Q: How can a small binder grip a surface where greasy side chains lie among charges and exposed backbone, when every polar group it buries must give up water? The target is a bacterial CheW-like domain-containing protein, and the binder has 74 residues.

Target: MVEDKLVIGLNGLKLAINTAEVAGIVSVTHPTYLPHQSGFVSGVISLRGEPVTVVDVRKAFNLQTVSGARHIVVVVTDSKRTLGLDTGEAETSFLWTEELKQCVIKNDGGRFTNGTITLDAADYIIVNWHAMFDEAARLLKTEETHG

Starting binder: SEEELTEADKKIEYLILKMLLSEGPPKPRKAFREWRKENGLEDVEDNEEFFKALKEFFREKIKEQGVEEFMKPD

A model of the two together, with the target as the first chain:
Amino acid sequence: MVEDKLVIGLNGLKLAINTAEVAGIVSVTHPTYLPHQSGFVSGVISLRGEPVTVVDVRKAFNLQTVSGARHIVVVVTDSKRTLGLDTGEAETSFLWTEELKQCVIKNDGGRFTNGTITLDAADYIIVNWHAMFDEAARLLKTEETHG
Amino acid sequence: SEEELTEADKKIEYLILKMLLSEGPPKPRKAFREWRKENGLEDVEDNEEFFKALKEFFREKIKEQGVEEFMKPD
């Protein structure tokens, strides 16, 4: 049985995340940037008083980033990890299990992808946010501090 | 000097990210919730004020305990 998906529309891509892993969706004008961090790790936000590292999903998928007044940050979590996915001014919608009965799922080994769903001639990339978390942690570990 | 403050700020940012990119509920995360309660900062809505509070919490705890003890997992 395919789980319900939150769908994020980004520059012609459609991303899918299991709704069971979504801890919240936060609309912010500016994520709080860490002044000495840039690129994939974009900052920190608060979700109900809990600090959450934010990564830029648009940069993760090599999409052009257009500066916008408001960012939608999708906060994902499991029992061990929490991550904010900055989607910019993306649109959100849902795909419910009933709608997904006719879908085709391919095992796509892309860097931040856990496969793709094809439904009604549209493709949805299943986001591998665990890989994004691991990449953020890896970049932190390799970061050099001058001084 | 400005260079010394920048290097100290970089170290605090690194430790914050290390906390946030760890698996499980790390000790500093729980302690930050308690610290905010003790300091009347539970209701901070502004992201920049929230981040400023997070940095102050790290500075204070590191001064009290040292980095190794503060960053220990539970």
């Amino acid at each position: 049985m395919v789980e319900d998906k939150l769908v994020i529309g980004l520059n012609g891509l459609k991303l899918a995340i299991n709704t069971a892993e979504v801890a919240g969706i936060v609309s912010v004008t500016h994520p709080t940037y860490l002044p000495h961090q840039s690129g994939f790790v974009s900052g920190v936000i608060s979700l109900r008083g809990e600090p959450v590292t934010v990564v830029d999903v648009r940069k993760a998928f090599n999409l052009q980033t257009v500066s916008g007044a408001r960012h939608i940050v999708v906060v994902v979590t499991d029992s061990k990890r929490t991550l904010g996915l900055d989607t910019g001014e993306a649109e959100t919608s849902f795909l419910w299990t009933e709608e997904l009965k006719q879908c085709v799922i391919k095992n796509d080994g892309g860097r931040f992808t856990n496969g793709t769903i094809t439904l009604d001639a549209a493709d949805y990339i299943i986001v591998n946010w665990h890989a994004m978390f691991d990449e953020a942690a890896r970049l932190l570990k390799t970061e050099e501090t001058h001084g | 000097s400005e260079e010394e403050l920048t290097e100290a700020d970089k170290k605090i940012e690194y430790l914050i990210l290390k906390m946030l990119l760890s698996e499980g509920p790390p000790k500093p995360r729980k302690a930050f919730r308690e610290w905010r309660k003790e300091n009347g900062l539970e209701d901070v809505e502004d992201n920049e004020e929230f981040f400023k509070a997070l940095k102050e919490f790290f500075r204070e705890k590191i001064k009290e305990q040292g980095v190794e003890e503060f960053m220990k997992p539970d």

A: It has to match both shape and chemistry. All structures and outcomes here are computed, and none is measured.

Q: The first candidate changes binder leucine 17 to glutamine. In helix 1, the leucine rests against target Leu34, Gln37, Thr53 and Leu140. What happens?

A: Predicted binding is about the same, so the starting design remains the current lead. Gln17 still meets target Leu140 and hydrogen-bonds to Thr53, which may offset the lost packing.

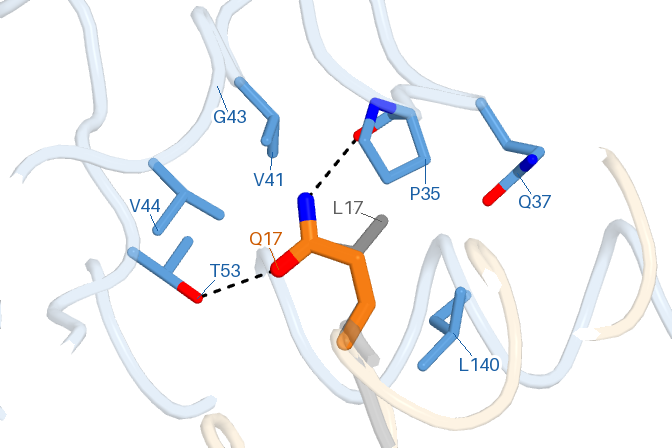
Leucine 17 to glutamine, with the old side chain gray, the new one orange and target residues, including Thr53 and Leu140, blue. In every panel, a dashed line is a polar contact in that particular model; the text goes by what most predictions agree on, which may be fewer bonds.

Q: What about arginine 36 to tyrosine with phenylalanine 50 to histidine? Arg36, in helix 2, hydrogen-bonds to the target's Gly49 backbone; Phe50, in helix 3, covers its Ile45, Ser46, Gly49 and Pro51.

A: The predicted effect is neutral, and neither is kept. Tyr36 only grazes target Gly49, but His50 bonds to that backbone and retains most of the ring's contacts, perhaps compensating.

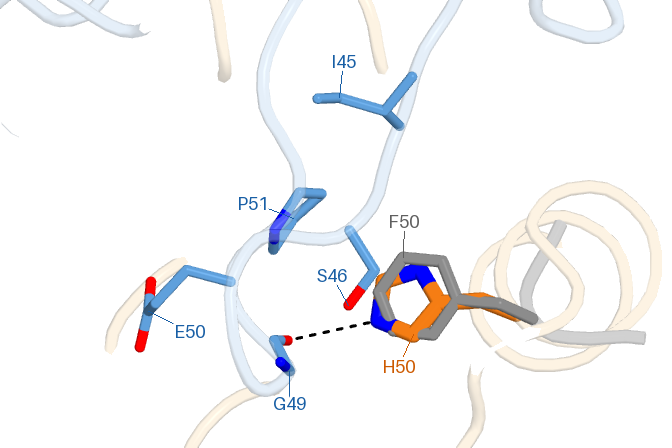
Phenylalanine 50 to histidine, beside target Ser46, Gly49 and Pro51.

Q: And glutamate 13 to serine with leucine 17 to valine? Both helix 1 residues touch target Leu34, and Glu13 hydrogen-bonds to target His36.

A: This candidate underperforms in silico. Ser13 hardly reaches the target, and Val17 retains only target Leu140. The shorter side chains probably leave this patch underfilled.

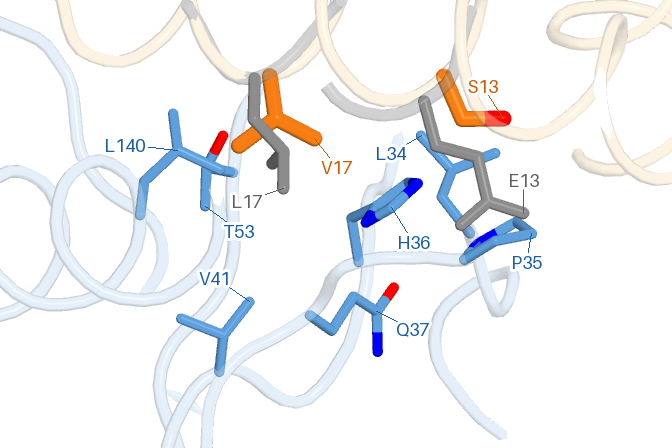
Glutamate 13 to serine and leucine 17 to valine, near target Leu34, His36 and Leu140.

Q: Next come proline 28 to lysine and glutamate 48 to lysine. Pro28, in helix 2, has no lasting target contact; Glu48, in helix 3, brushes target Thr32.

A: The pair is predicted to boost binding, and both lysines enter the current lead. Neither holds on to the target, so contacts don't explain the gain, and neither edit can be credited alone.

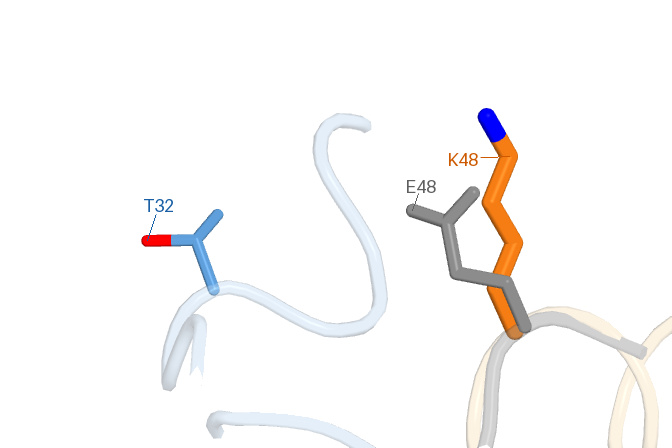
Glutamate 48 to lysine, near target Thr32.

Q: What of leucine 20 to glutamate? This helix 1 leucine lies against target Val44 and Pro51.

A: The predicted effect is strongly negative, and no reliable binding arrangement emerges. Burying a carboxylate against nonpolar side chains likely costs too much lost hydration.

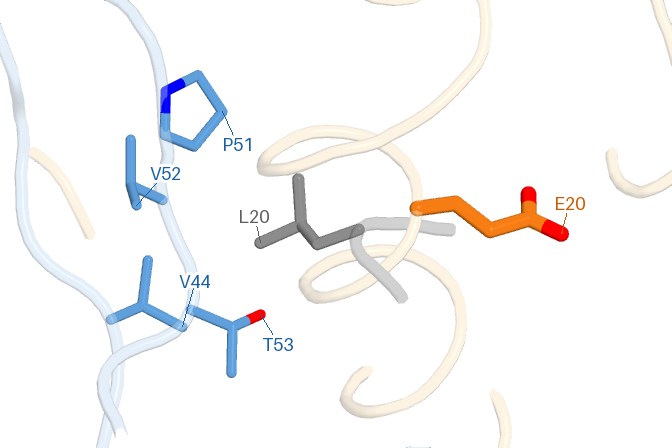
Leucine 20 to glutamate, overlaid on the earlier pose by target Val44 and Pro51.

Q: How about glutamate 23 to histidine with leucine 54 to asparagine? Glu23, in a loop, touches target Lys80 and Arg81; Leu54, in helix 3, touches target Pro51.

A: They are expected to reduce affinity sharply. The binder cannot be placed with confidence. Losing either an acid beside positive charges or a greasy cover for the proline could be responsible.

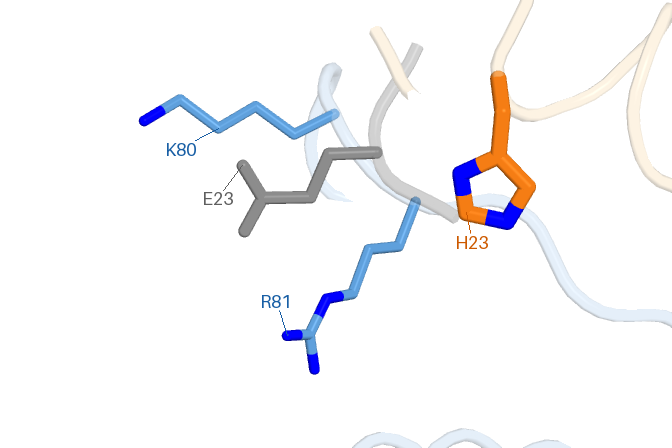
Glutamate 23 to histidine, overlaid on the earlier pose by target Lys80 and Arg81.

Q: And leucine 20 to lysine with phenylalanine 51 to isoleucine? Both contact target Val44, and Phe51, in helix 3, also meets target Leu34.

A: This candidate underperforms badly in silico, with no dependable pose. Position 20 seems to resist charge of either sign, although the isoleucine may contribute.

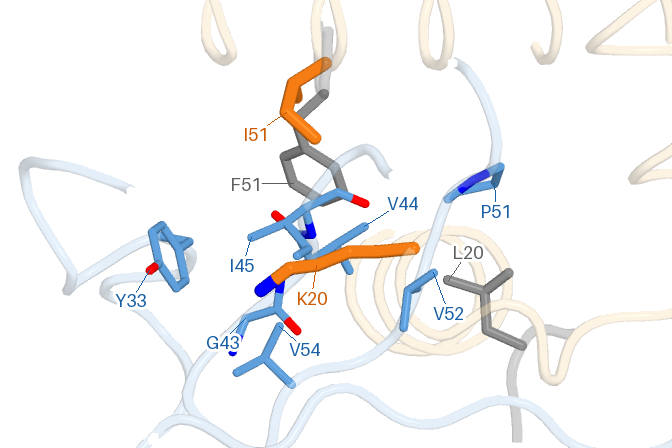
Leucine 20 to lysine and phenylalanine 51 to isoleucine, overlaid on the earlier pose by target Val44 and Pro51.

Q: Consider aspartate 9 to leucine with leucine 21 to isoleucine, in helix 1. Asp9 has no regular partner, while Leu21 nestles among target Thr53, Phe133, Ala136 and Ala137.

A: They are predicted to diminish binding greatly. Ile21 keeps those neighbors and adds target Leu140, while Leu9 stays unengaged, so the contacts offer no clear explanation.

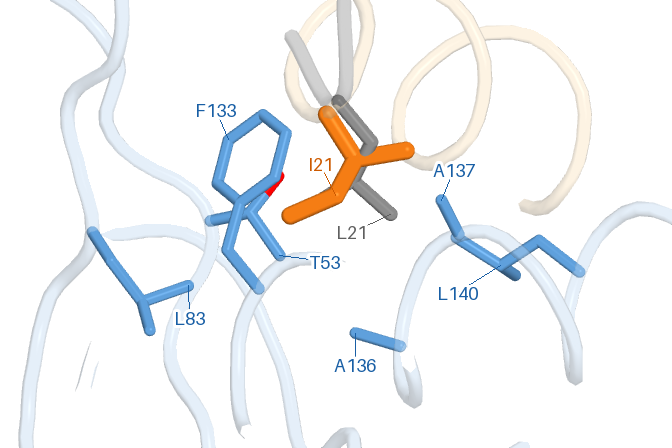
Leucine 21 to isoleucine, among target Thr53, Phe133, Ala136 and Ala137.

Q: What follows from glutamate 23 to arginine with asparagine 47 to aspartate? Glu23 adjoins target Lys80 and Arg81; Asn47, in helix 3, touches target Ile45 and hydrogen-bonds to the Ser46 backbone.

A: The predicted effect is negative. Arg23 brings positive charge near two basic residues, and Asp47 loses the hydrogen bond. Either could plausibly hurt.

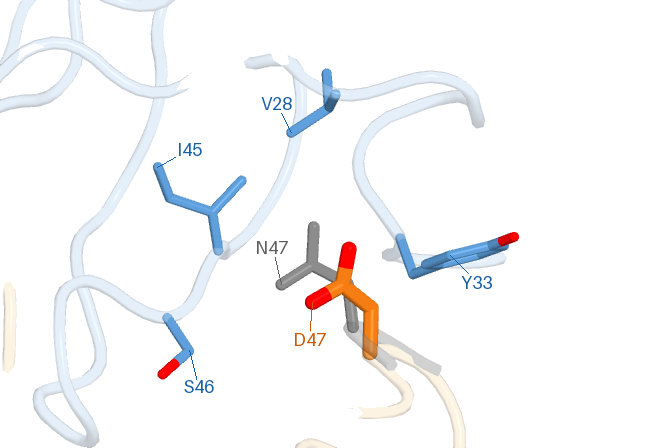
Asparagine 47 to aspartate, near target Ile45 and Ser46.

Q: And tyrosine 14 to aspartate? From helix 1, the tyrosine leans on target Leu140 and Glu144, hydrogen-bonding to the latter.

A: Expected affinity hardly moves, and the current lead stands. Asp14 only skims target Leu140, but binder Lys18 now meets it, possibly filling in.

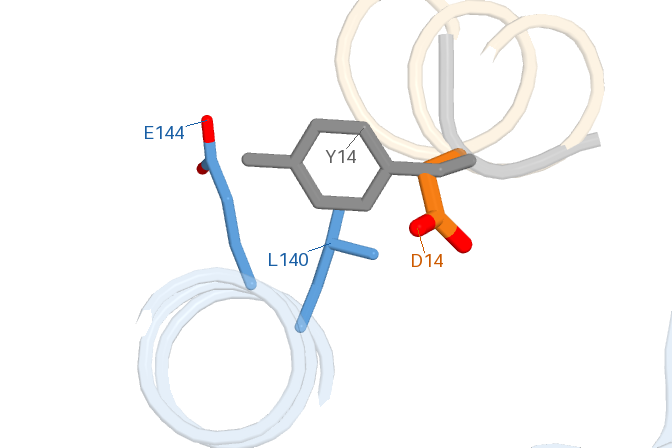
Tyrosine 14 to aspartate, beside target Leu140 and Glu144.

Q: What about arginine 36 to isoleucine, where the arginine bonds to the target's Gly49 backbone?

A: It performs comparably in silico and is not adopted. Ile36 makes no lasting contact, suggesting that this hydrogen bond is dispensable.

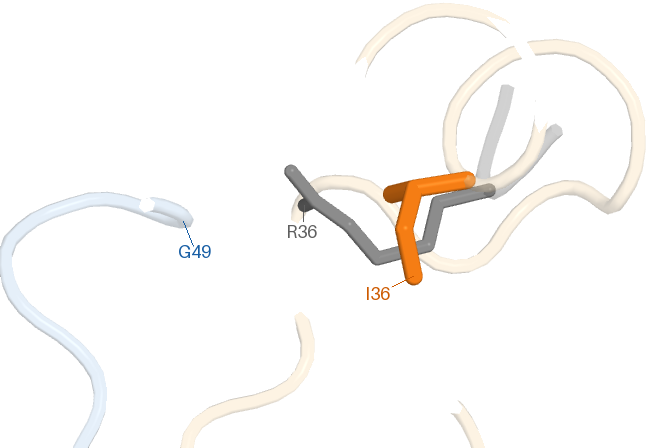
Arginine 36 to isoleucine, near target Gly49.

Q: Next is leucine 20 to tyrosine with phenylalanine 51 to leucine. Between them, the old residues cover target Leu34, Val44 and Pro51.

A: The predicted effect is neutral, leaving the current lead in place. Tyr20 lies on target Pro51 and bonds through its backbone to Thr53; Leu51 meets target Tyr33, Leu34 and Val44. Other large, uncharged side chains can apparently serve here.

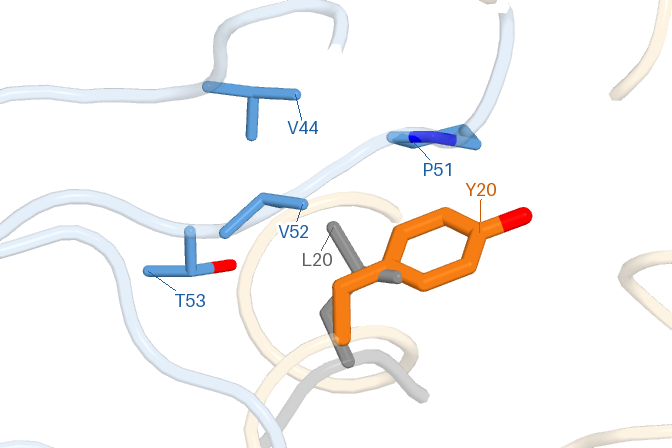
Leucine 20 to tyrosine, by target Val44, Pro51 and Thr53.

Q: And arginine 33 to lysine with phenylalanine 51 to histidine? Arg33, in helix 2, forms a salt bridge with target Glu50; Phe51 sits on target Leu34 and Val44.

A: These are expected to reduce affinity. Lys33 loses the bridge, while His51 touches target Tyr33 and Leu34 and bonds to the Val44 backbone. That bond may not repay the lost charge pairing and nonpolar contact.

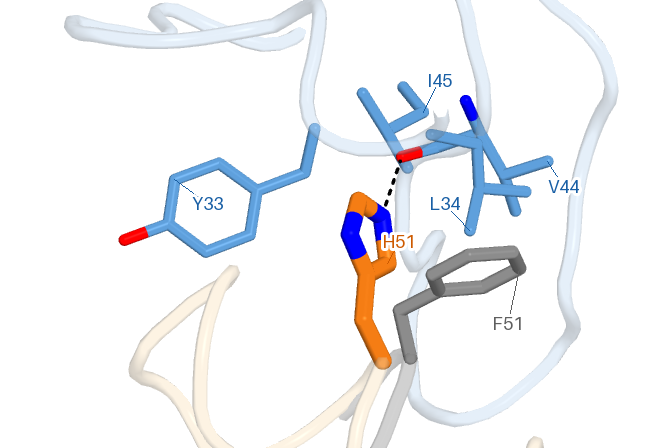
Phenylalanine 51 to histidine, beside target Tyr33, Leu34 and Val44.

Q: How do aspartate 9 to threonine and glutamate 13 to lysine fare? Asp9 is unengaged, and Glu13 touches target Leu34.

A: They underperform severely in silico. The binder adopts a different pose, with Lys13 meeting target Phe94 and Trp96 and forming a salt bridge with Glu99. A more positive helix 1 may favor this other placement.

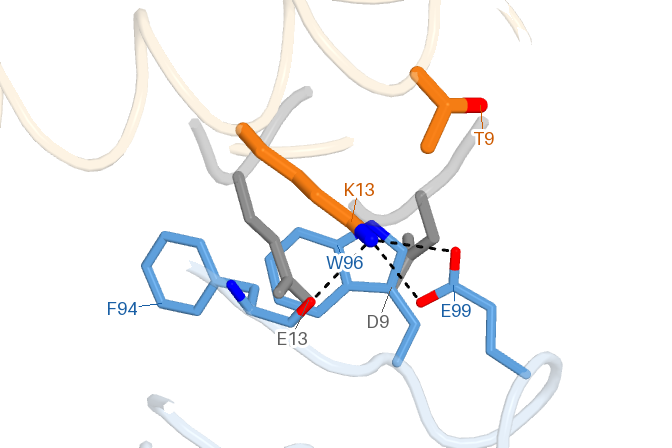
Aspartate 9 to threonine and glutamate 13 to lysine, with the old binder overlaid on the new pose by target Phe94, Trp96 and Glu99.

Q: What of phenylalanine 32 to isoleucine, in helix 2, with phenylalanine 50 to arginine? Both rings press against target Pro51.

A: The predicted effect is heavily negative, and the binder's placement becomes uncertain. Removing both rings and adding a charge probably disrupts the pocket around that proline.

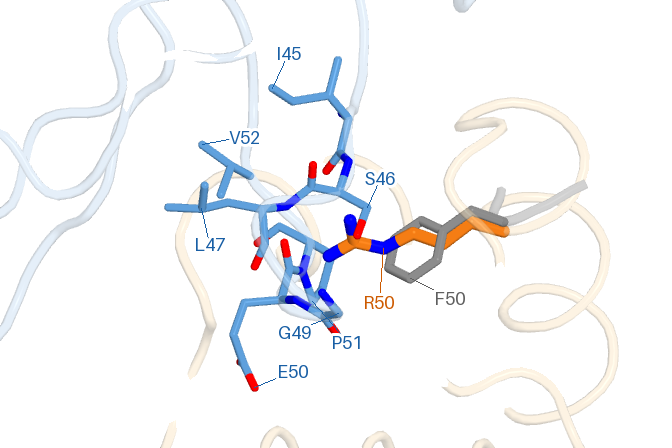
Phenylalanine 50 to arginine, overlaid on the earlier pose by target Ile45, Gly49 and Pro51.

Q: And lysine 10 to arginine? This helix 1 lysine lies along target His36.

A: Predicted binding is essentially unchanged, so lysine stays. Arg10 scarcely reaches the histidine, suggesting that this contact matters little.

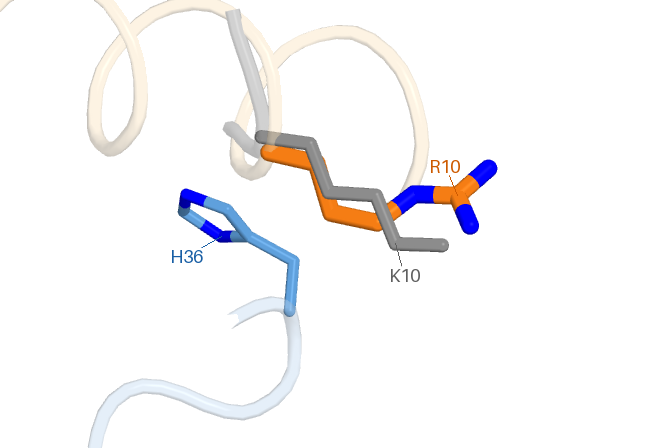
Lysine 10 to arginine, near target His36.

Q: Consider tyrosine 14 to valine with phenylalanine 32 to valine. Tyr14 contacts target Leu140 and Glu144, and Phe32 contacts target Pro51.

A: Together they are predicted to diminish binding steeply, leaving no trustworthy pose. Since position 14 tolerates aspartate, suspicion falls on losing Phe32, though valine is a poor helix former at either site.

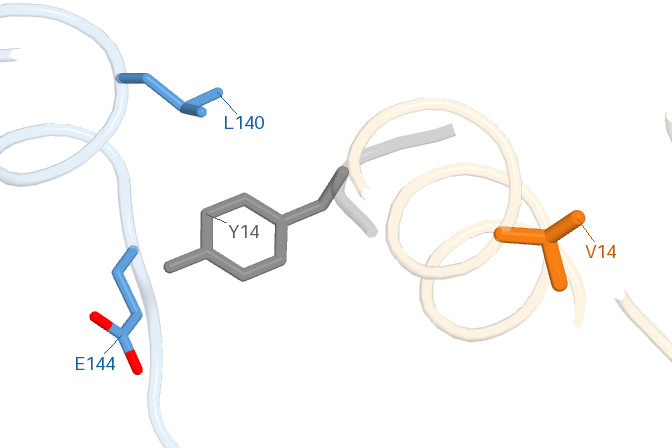
Tyrosine 14 to valine, overlaid on the earlier pose by target Leu140 and Glu144.

Q: What about leucine 17 to alanine with phenylalanine 50 to tyrosine? Leu17 spans target Leu34 and Leu140; Phe50 covers target Ile45, Ser46, Gly49 and Pro51.

A: The pair is expected to reduce affinity greatly. Ala17 loses target Leu34, and Tyr50 trades target Ile45 for a bond to the Gly49 backbone. The tolerated histidine makes a similar trade, so alanine's small size or tyrosine's extra bulk may be the cause.

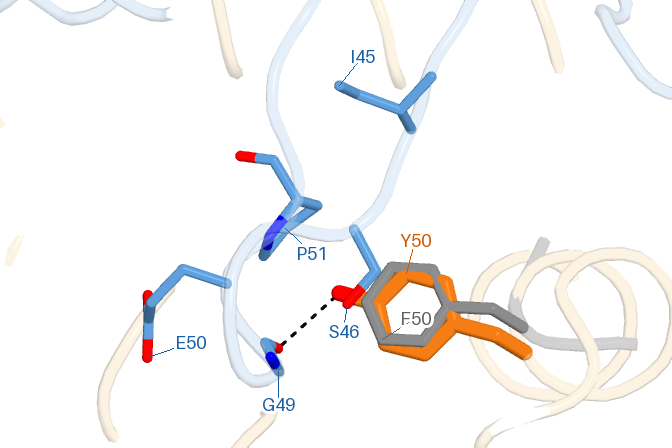
Phenylalanine 50 to tyrosine, beside target Ile45, Gly49 and Pro51.

Q: And glycine 24 to aspartate? This loop glycine shares a backbone-to-backbone hydrogen bond with target Lys80.

A: It is expected to enhance affinity and joins the current lead. Asp24 preserves the bond and also rests against Lys80. Added contact and complementary charge are likely reasons, although no salt bridge is predicted.

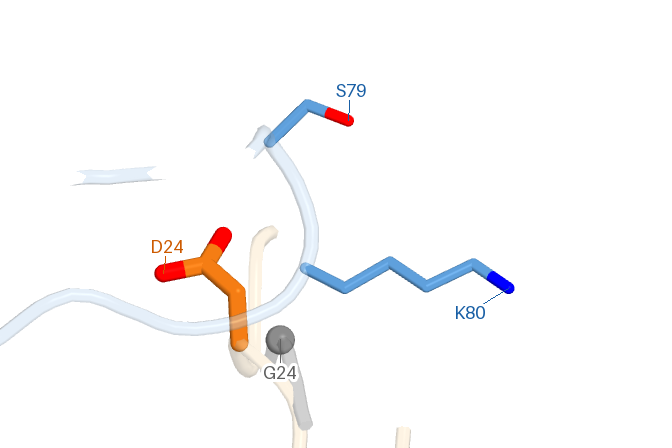
Glycine 24 to aspartate, by target Ser79 and Lys80.

Q: Which design is best overall?

A: The one combining proline 28 to lysine, glutamate 48 to lysine and glycine 24 to aspartate. It far outperforms the start in silico, with a confidently predicted interface.

Final binder: SEEELTEADKKIEYLILKMLLSEDPPKKRKAFREWRKENGLEDVEDNKEFFKALKEFFREKIKEQGVEEFMKPD

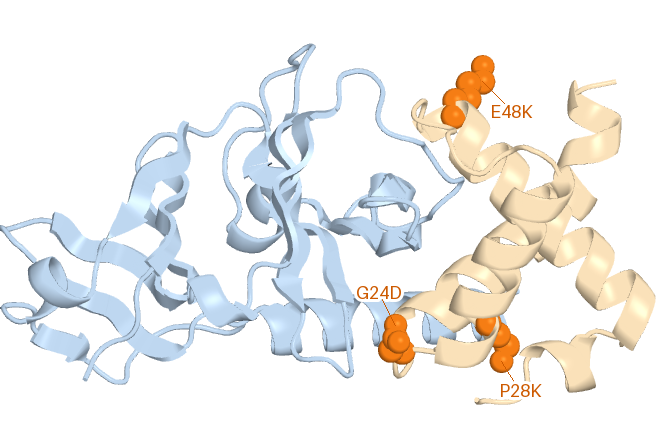
The final complex, with the target pale blue, the binder pale orange and side chains that differ from the start as orange spheres.

Q: So what does this target want from a binder?

A: The predictions favor a nonpolar core. Binder Leu20, Phe32, Phe50 and Leu54 surround target Pro51; Leu17 and Phe51 cover target Leu34; and Leu21 fits against target Phe133, Ala136 and Ala137. Glutamine at 17 is tolerated, as are histidine at 50, tyrosine at 20 and leucine at 51 within their pairs. Positions 10, 14 and 36 appear more forgiving.

Around that core, they favor acidic binder residues at 23 and 24 near target Lys80, Arg33 opposite target Glu50, and Asn47 bonding to the target's Ser46 backbone, along with the lysine pair at 28 and 48. They argue most directly against charge at 20. Paired edits also caution against shrinking 17 or 32, isoleucine at 21, positive charge at 13, 23 or 50, and a polar side chain at 54.